The surface this antibody covers is made of two helical stretches and the loops beside them, with small hydrophobic patches set among charged side chains. It belongs to a helix-turn-helix transcriptional regulator from Chitinophaga. Every structure and outcome here reflects how a prediction model sees the interface, and none comes from an experiment.

The target sequence: MAMDRYLREQISLGKNIRAVRKAAGLTQLDIEVRTGIDRADISKIENGKKNIELYTIVKLAEAMEAELHQFFPKKQSSNKQ

The starting antibody Fv: VH: QVQLVQSGAEVKKPGSSVKVSCKASGGIFSLLIISWVRQAPGQGLEWMGWILALSGTTNYAQKFQGRVIITADESSNTAYMELNSLKSEDTAVYYCAKTAGPPSPYSGPSVTLVSVIWGQGTMVTVSS VL: DIVLTQTPLSLPVSLGDQASISCRSSQSLVDDKGKNMLHWYLQKPGQSPKLLIYKASNRLSGVPDRFSGSGSGTDFTLKISRVEAEDLGVYFCSQTLQPGTATFGAGTKLELK

Residues are numbered sequentially along each chain, without an antibody numbering scheme. Antibody residues are marked heavy or light, and all others belong to the target. At the outset, the light chain lies against target L29 through V33, while the heavy chain covers the helix running from Y55 to E62. Each variant is built on and compared with the template, meaning the best design so far.

The first mutation is heavy V116→F, in CDR-H3, where the valine only grazes target V33. The change is predicted to improve binding, and this variant becomes the template. Phenylalanine rests against both V33 and R34, so its larger, wholly nonpolar side chain probably fills space that valine leaves open.

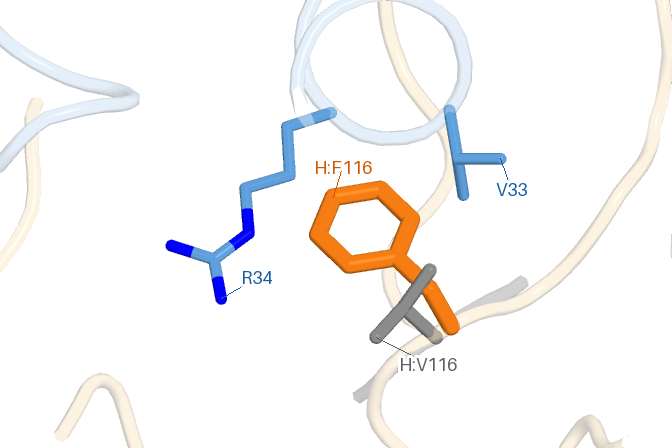
Heavy V116→F beside target V33 and R34, with the old side chain in gray, the new one in orange and target residues in blue. Here and below, any dashes link polar atoms that lie close in one sampled model; the text goes by what most predictions agree on, which may be fewer bonds.

Light K55→Y replaces a CDR-L2 lysine that forms a salt bridge with target E32. Predicted binding suffers, so the lysine stays. Tyrosine lies against L29 and E32 and hydrogen-bonds to the latter, but its neighbors rearrange: light K35 takes over the salt bridge, and light Y54 moves its hydrogen bond from E32 to D30. Heavy-chain links to E62 and E65 also disappear. The new contacts apparently do not repay this disruption.

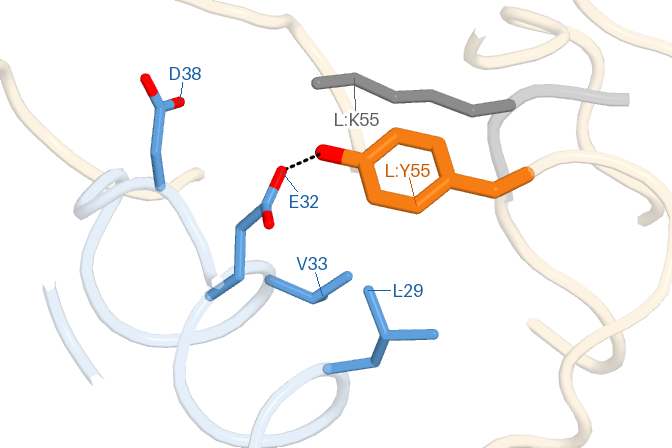
Light K55→Y with target L29, E32, V33 and D38.

In heavy Y106→R + light M37→Q, the CDR-H3 tyrosine brushes target E53, while the CDR-L1 methionine has no lasting contact with the target. Together the mutations are predicted to improve binding, and both enter the template. Arginine forms a salt bridge with E53, while glutamine stays out of contact. Charge pairing is a plausible explanation, though this variant cannot separate the two effects.

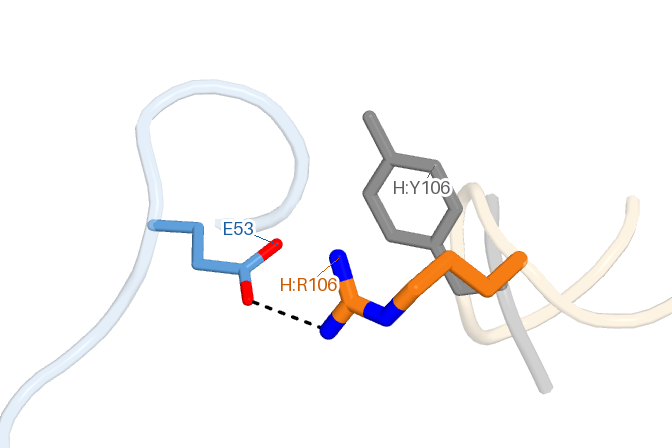
Heavy Y106→R next to target E53.

Light D32→S removes a negative charge from a CDR-L1 position that does not engage the target. Predicted binding is essentially unchanged, and the template keeps its aspartate. Serine finds no partner either, which may be why the swap matters so little.

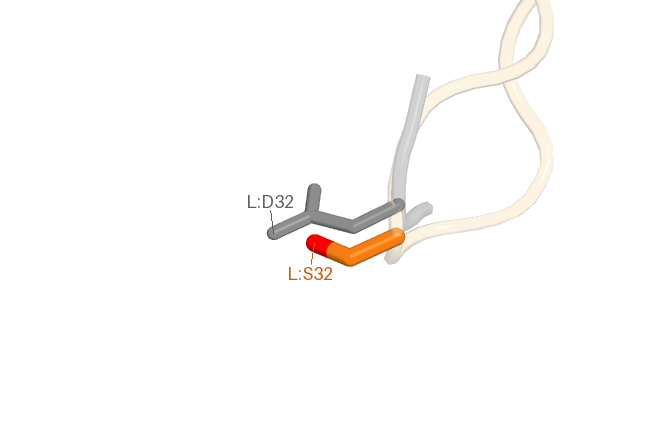
Light D32→S, with no target residue near enough to show.

Heavy G101→P + heavy F116→P puts two prolines into CDR-H3. The glycine lightly touches target T35 and K59, and the phenylalanine covers V33 and R34. This pair is predicted to impair binding and is dropped. Heavy P101 sits more closely against T35 and K59, but heavy P116 reaches only V33. Losing the ring or constraining the backbone could each be responsible.

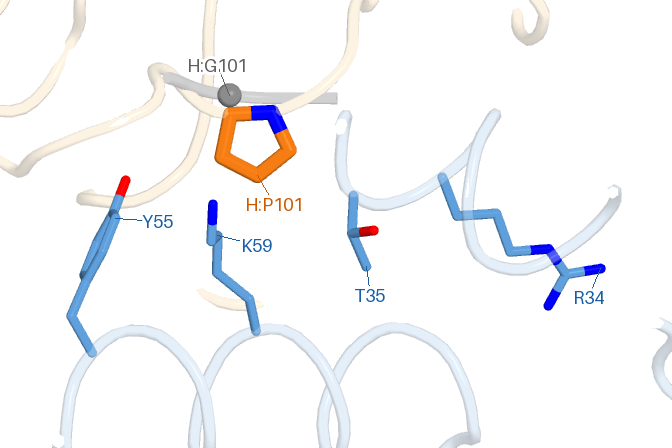
Heavy G101→P among target R34, T35, Y55 and K59.

Light Y54→N changes a framework tyrosine that lies across target L29, E32 and V33 and hydrogen-bonds to E32. The prediction is a severe loss of binding, so the template stands. Asparagine retains only the V33 contact. Although it can form hydrogen bonds, it seems too short to reach E32 and too small to cover the hydrophobic patch.

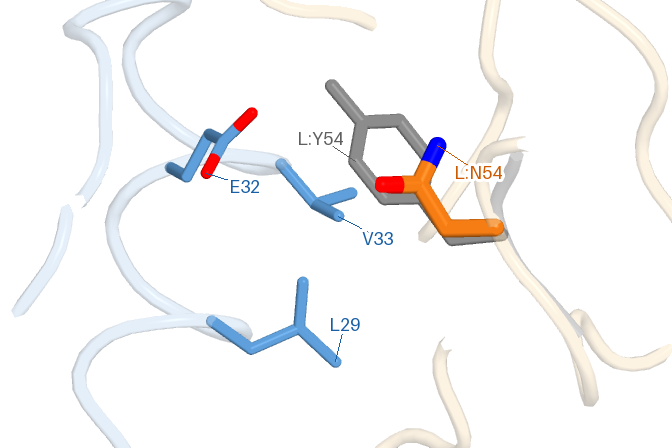
Light Y54→N facing target L29, E32 and V33.

In CDR-H1, heavy L32→Y enlarges a leucine that skims target R34 and E62. The variant is predicted to bind about as well as the template and is not adopted. Tyrosine makes only a glancing contact with E62. Nearby, heavy K98 gains a salt bridge to E62 while heavy L31 loses touch with V58, changes that may offset each other.

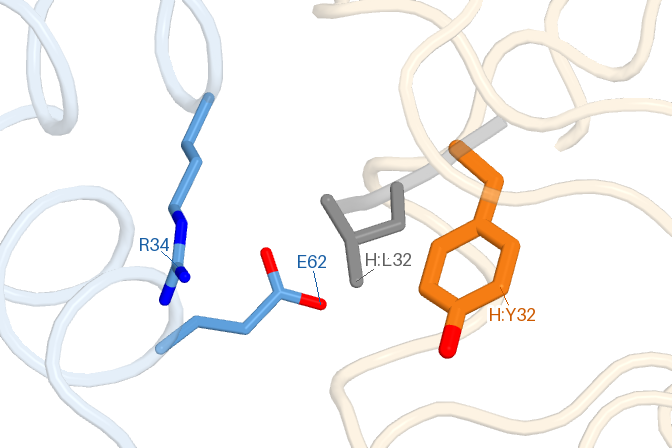
Heavy L32→Y near target R34 and E62.

Heavy G101→H + heavy V114→I alters two CDR-H3 residues with faint contacts, the glycine to target T35 and K59 and the valine to V33. Predicted binding falls sharply, and neither is kept. Histidine merely brushes R34, T35 and G36, and isoleucine makes no stable contact. Heavy L31 also comes away from K59, and heavy A100 from T35. Added bulk may unsettle the loop, but neither mutation can be singled out.

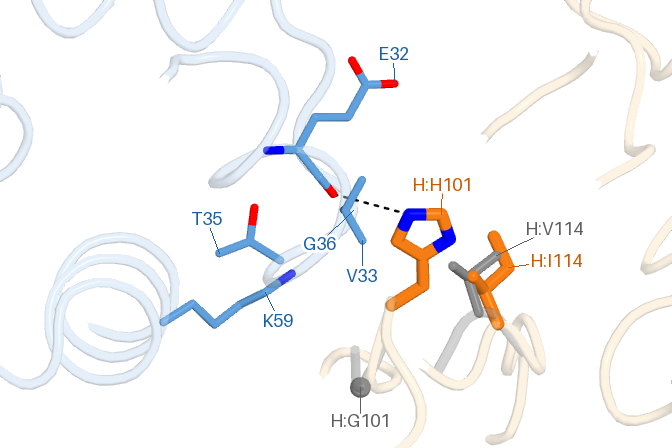
Heavy G101→H + heavy V114→I with target E32, V33, T35, G36 and K59.

Heavy R106→F exchanges the arginine paired with target E53 for an uncharged ring. It is predicted to impair binding, so arginine remains. Phenylalanine has no consistent contact with the target, which suggests that a positive charge reaching E53 matters more here than size.

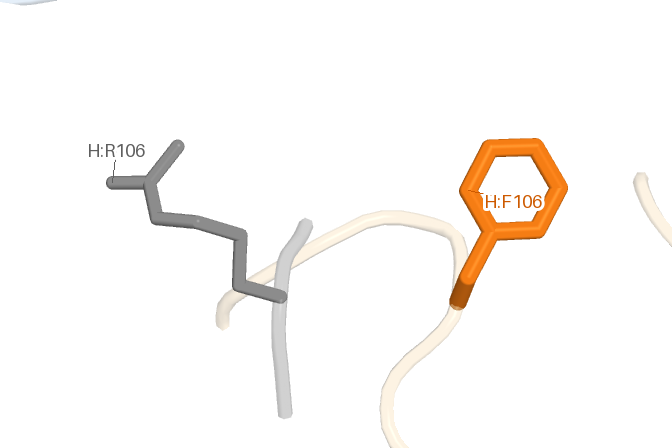
Heavy R106→F, with the old binder overlaid on the new pose and no target residue close enough to draw.

Light Y54→T substitutes a short, branched side chain for the tyrosine spanning target L29, E32 and V33. Binding is predicted to be greatly impaired, and the tyrosine is retained. Threonine hardly reaches L29 and V33, and the hydrogen bond to E32 is gone. As with asparagine, a polar group seems insufficient without the ring that positions it and covers the patch.

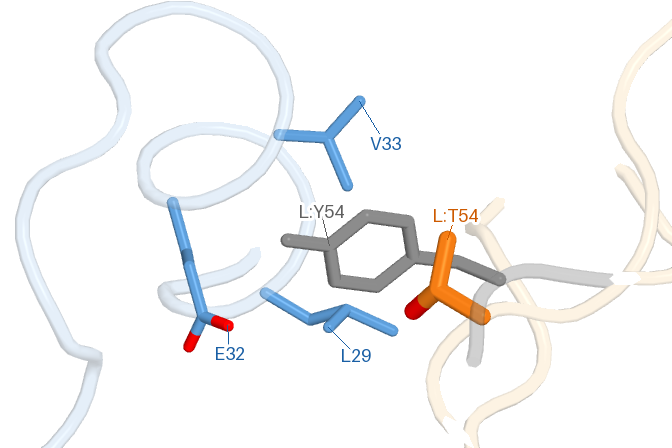
Light Y54→T opposite target L29, E32 and V33.

Heavy I28→N + light K33→N replaces an isoleucine resting on target E62 and a lysine salt-bridged to D38. Predicted binding holds about level, and the template is unchanged. Heavy N28 only grazes E62, and light N33 leaves the target altogether. The D38 bridge may be worth little, as is often true of charge pairs exposed to water.

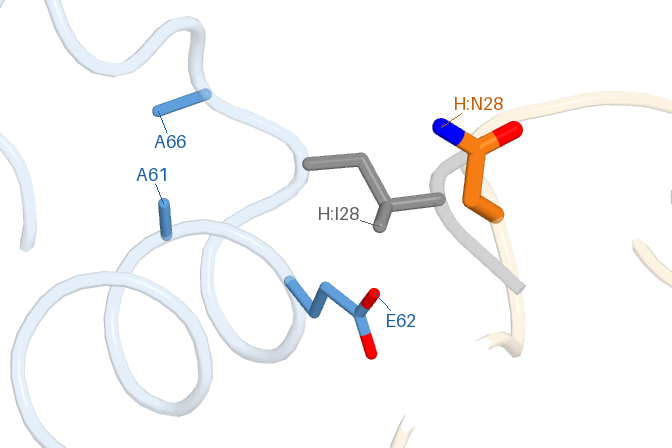
Heavy I28→N beside target A61, E62 and A66.

Heavy I33→S shrinks a CDR-H1 residue with no regular target contact. The mutation is predicted to improve binding and joins the template. Serine does not engage the target either, but heavy V2 now leans on E62, heavy K98 forms a salt bridge with it, and the backbone of heavy A100 hydrogen-bonds to K59. The effect looks indirect, with the smaller residue perhaps letting nearby loops settle.

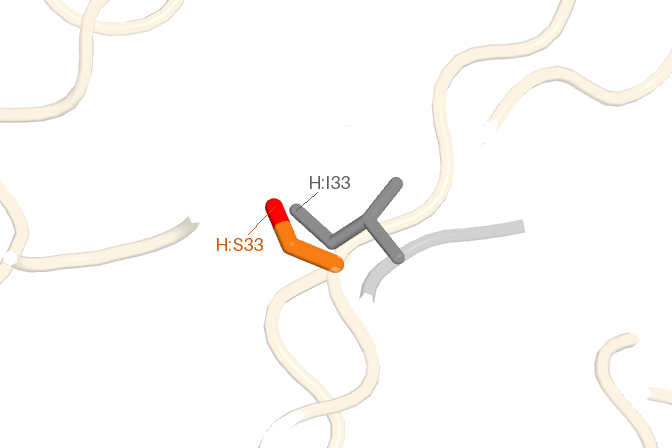
Heavy I33→S, with no target residue within drawing range.

Heavy F116→Y adds a hydroxyl to the ring lying on target V33 and R34. Weaker binding is predicted, so phenylalanine stays. Tyrosine touches the same residues, although heavy V2 loses its contact with E62. The local contacts do not explain the drop; one possibility is that the hydroxyl is partly buried without a partner.

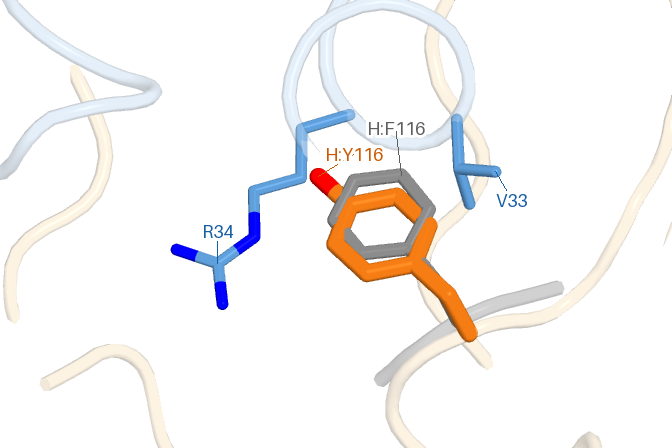
Heavy F116→Y against target V33 and R34.

Heavy L31→K + heavy F116→L changes both the leucine nestled among target Y55, V58, K59 and E62 and the ring on V33 and R34. The combination is predicted to impair binding severely and is discarded. The antibody shifts, leaving heavy K31 against A24 and G25 and heavy L116 against D30 and V33, while heavy V2 and heavy I28 lose E62. A positive charge may fit poorly beside V58 and K59, though the missing ring could also contribute.

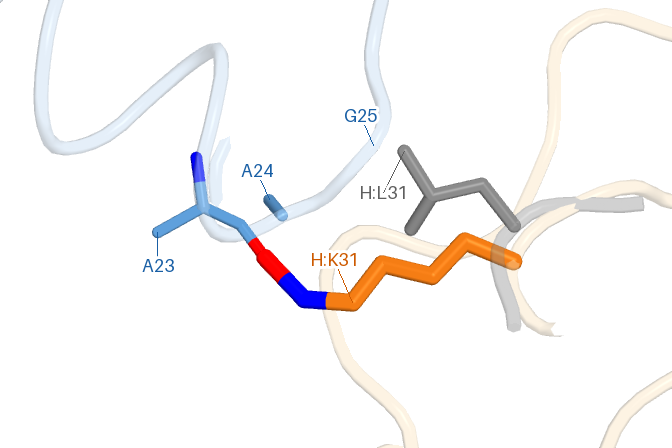
Heavy L31→K near target A23, A24 and G25, with the old binder overlaid on the new pose.

Heavy L31→Y + heavy G101→S changes that same leucine, along with the glycine that skims target T35 and K59. Predicted binding scarcely moves, and the template is left alone. Tyrosine preserves the leucine's contacts and hydrogen-bonds to the backbone of Y55 and K59, while serine also bonds to K59. The loss of the heavy V2 contact with E62 and the heavy A100 bond to K59 may cancel these gains.

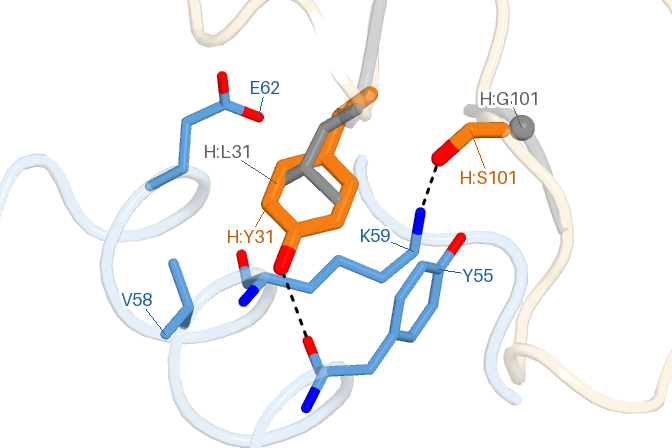
Heavy L31→Y + heavy G101→S with target Y55, V58, K59 and E62.

In heavy S104→V + light S61→Y, the heavy serine brushes target Y55, and the light serine hydrogen-bonds to D30 through both backbone and side chain. The pair is predicted to impair binding and is set aside. Valine still only brushes Y55, tyrosine loses the bonds to D30, and the bridge between heavy R106 and E53 breaks. These polar losses probably matter, though each mutation's share is unknown.

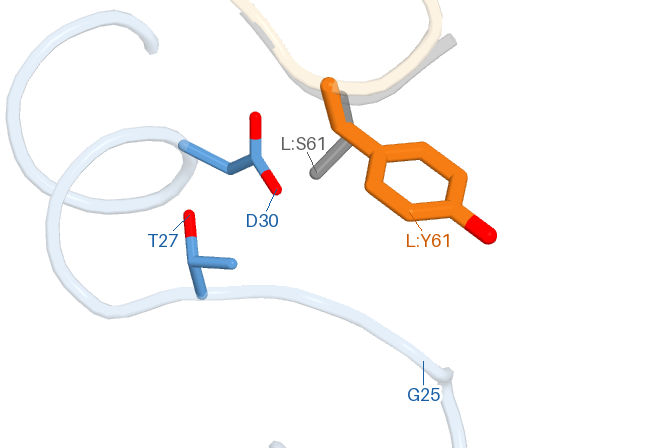
Light S61→Y near target G25, T27 and D30.

The best design overall carries heavy I33→S + heavy Y106→R + heavy V116→F + light M37→Q. It is predicted to bind far better than the starting antibody, and its interface is modelled with confidence.

Its sequence: VH: QVQLVQSGAEVKKPGSSVKVSCKASGGIFSLLSISWVRQAPGQGLEWMGWILALSGTTNYAQKFQGRVIITADESSNTAYMELNSLKSEDTAVYYCAKTAGPPSPRSGPSVTLVSFIWGQGTMVTVSS VL: DIVLTQTPLSLPVSLGDQASISCRSSQSLVDDKGKNQLHWYLQKPGQSPKLLIYKASNRLSGVPDRFSGSGSGTDFTLKISRVEAEDLGVYFCSQTLQPGTATFGAGTKLELK

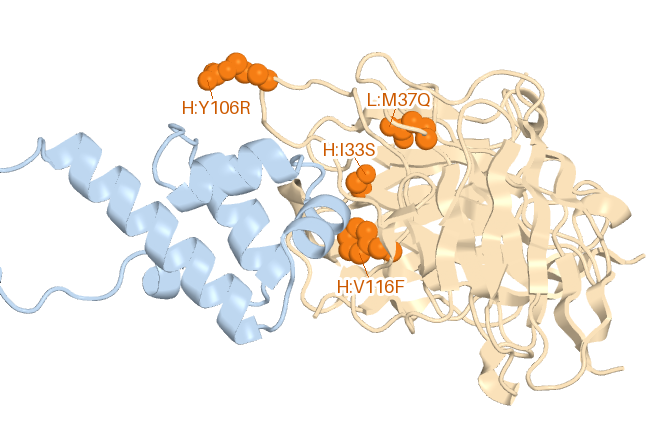
The final complex, with the target in pale blue, the binder in pale orange and side chains that differ from the start as orange spheres.

Against this target, the predictions favor aromatic cover over the stretch from L29 to R34: tyrosine at light 54, where it also bonds to E32, and phenylalanine at heavy 116. They favor positive partners for two glutamates, with lysine at light 55 for E32 and arginine at heavy 106 for E53. A small serine at heavy 33 appears to help indirectly. Paired mutations suggest, less firmly, keeping leucine or tyrosine at heavy 31 against the Y55 to E62 helix, serine at light 61 for D30, and a small residue at heavy 101.

The clearest things to avoid are small polar residues at light 54, an added hydroxyl at heavy 116, and aromatic rings in place of the charges at light 55 and heavy 106.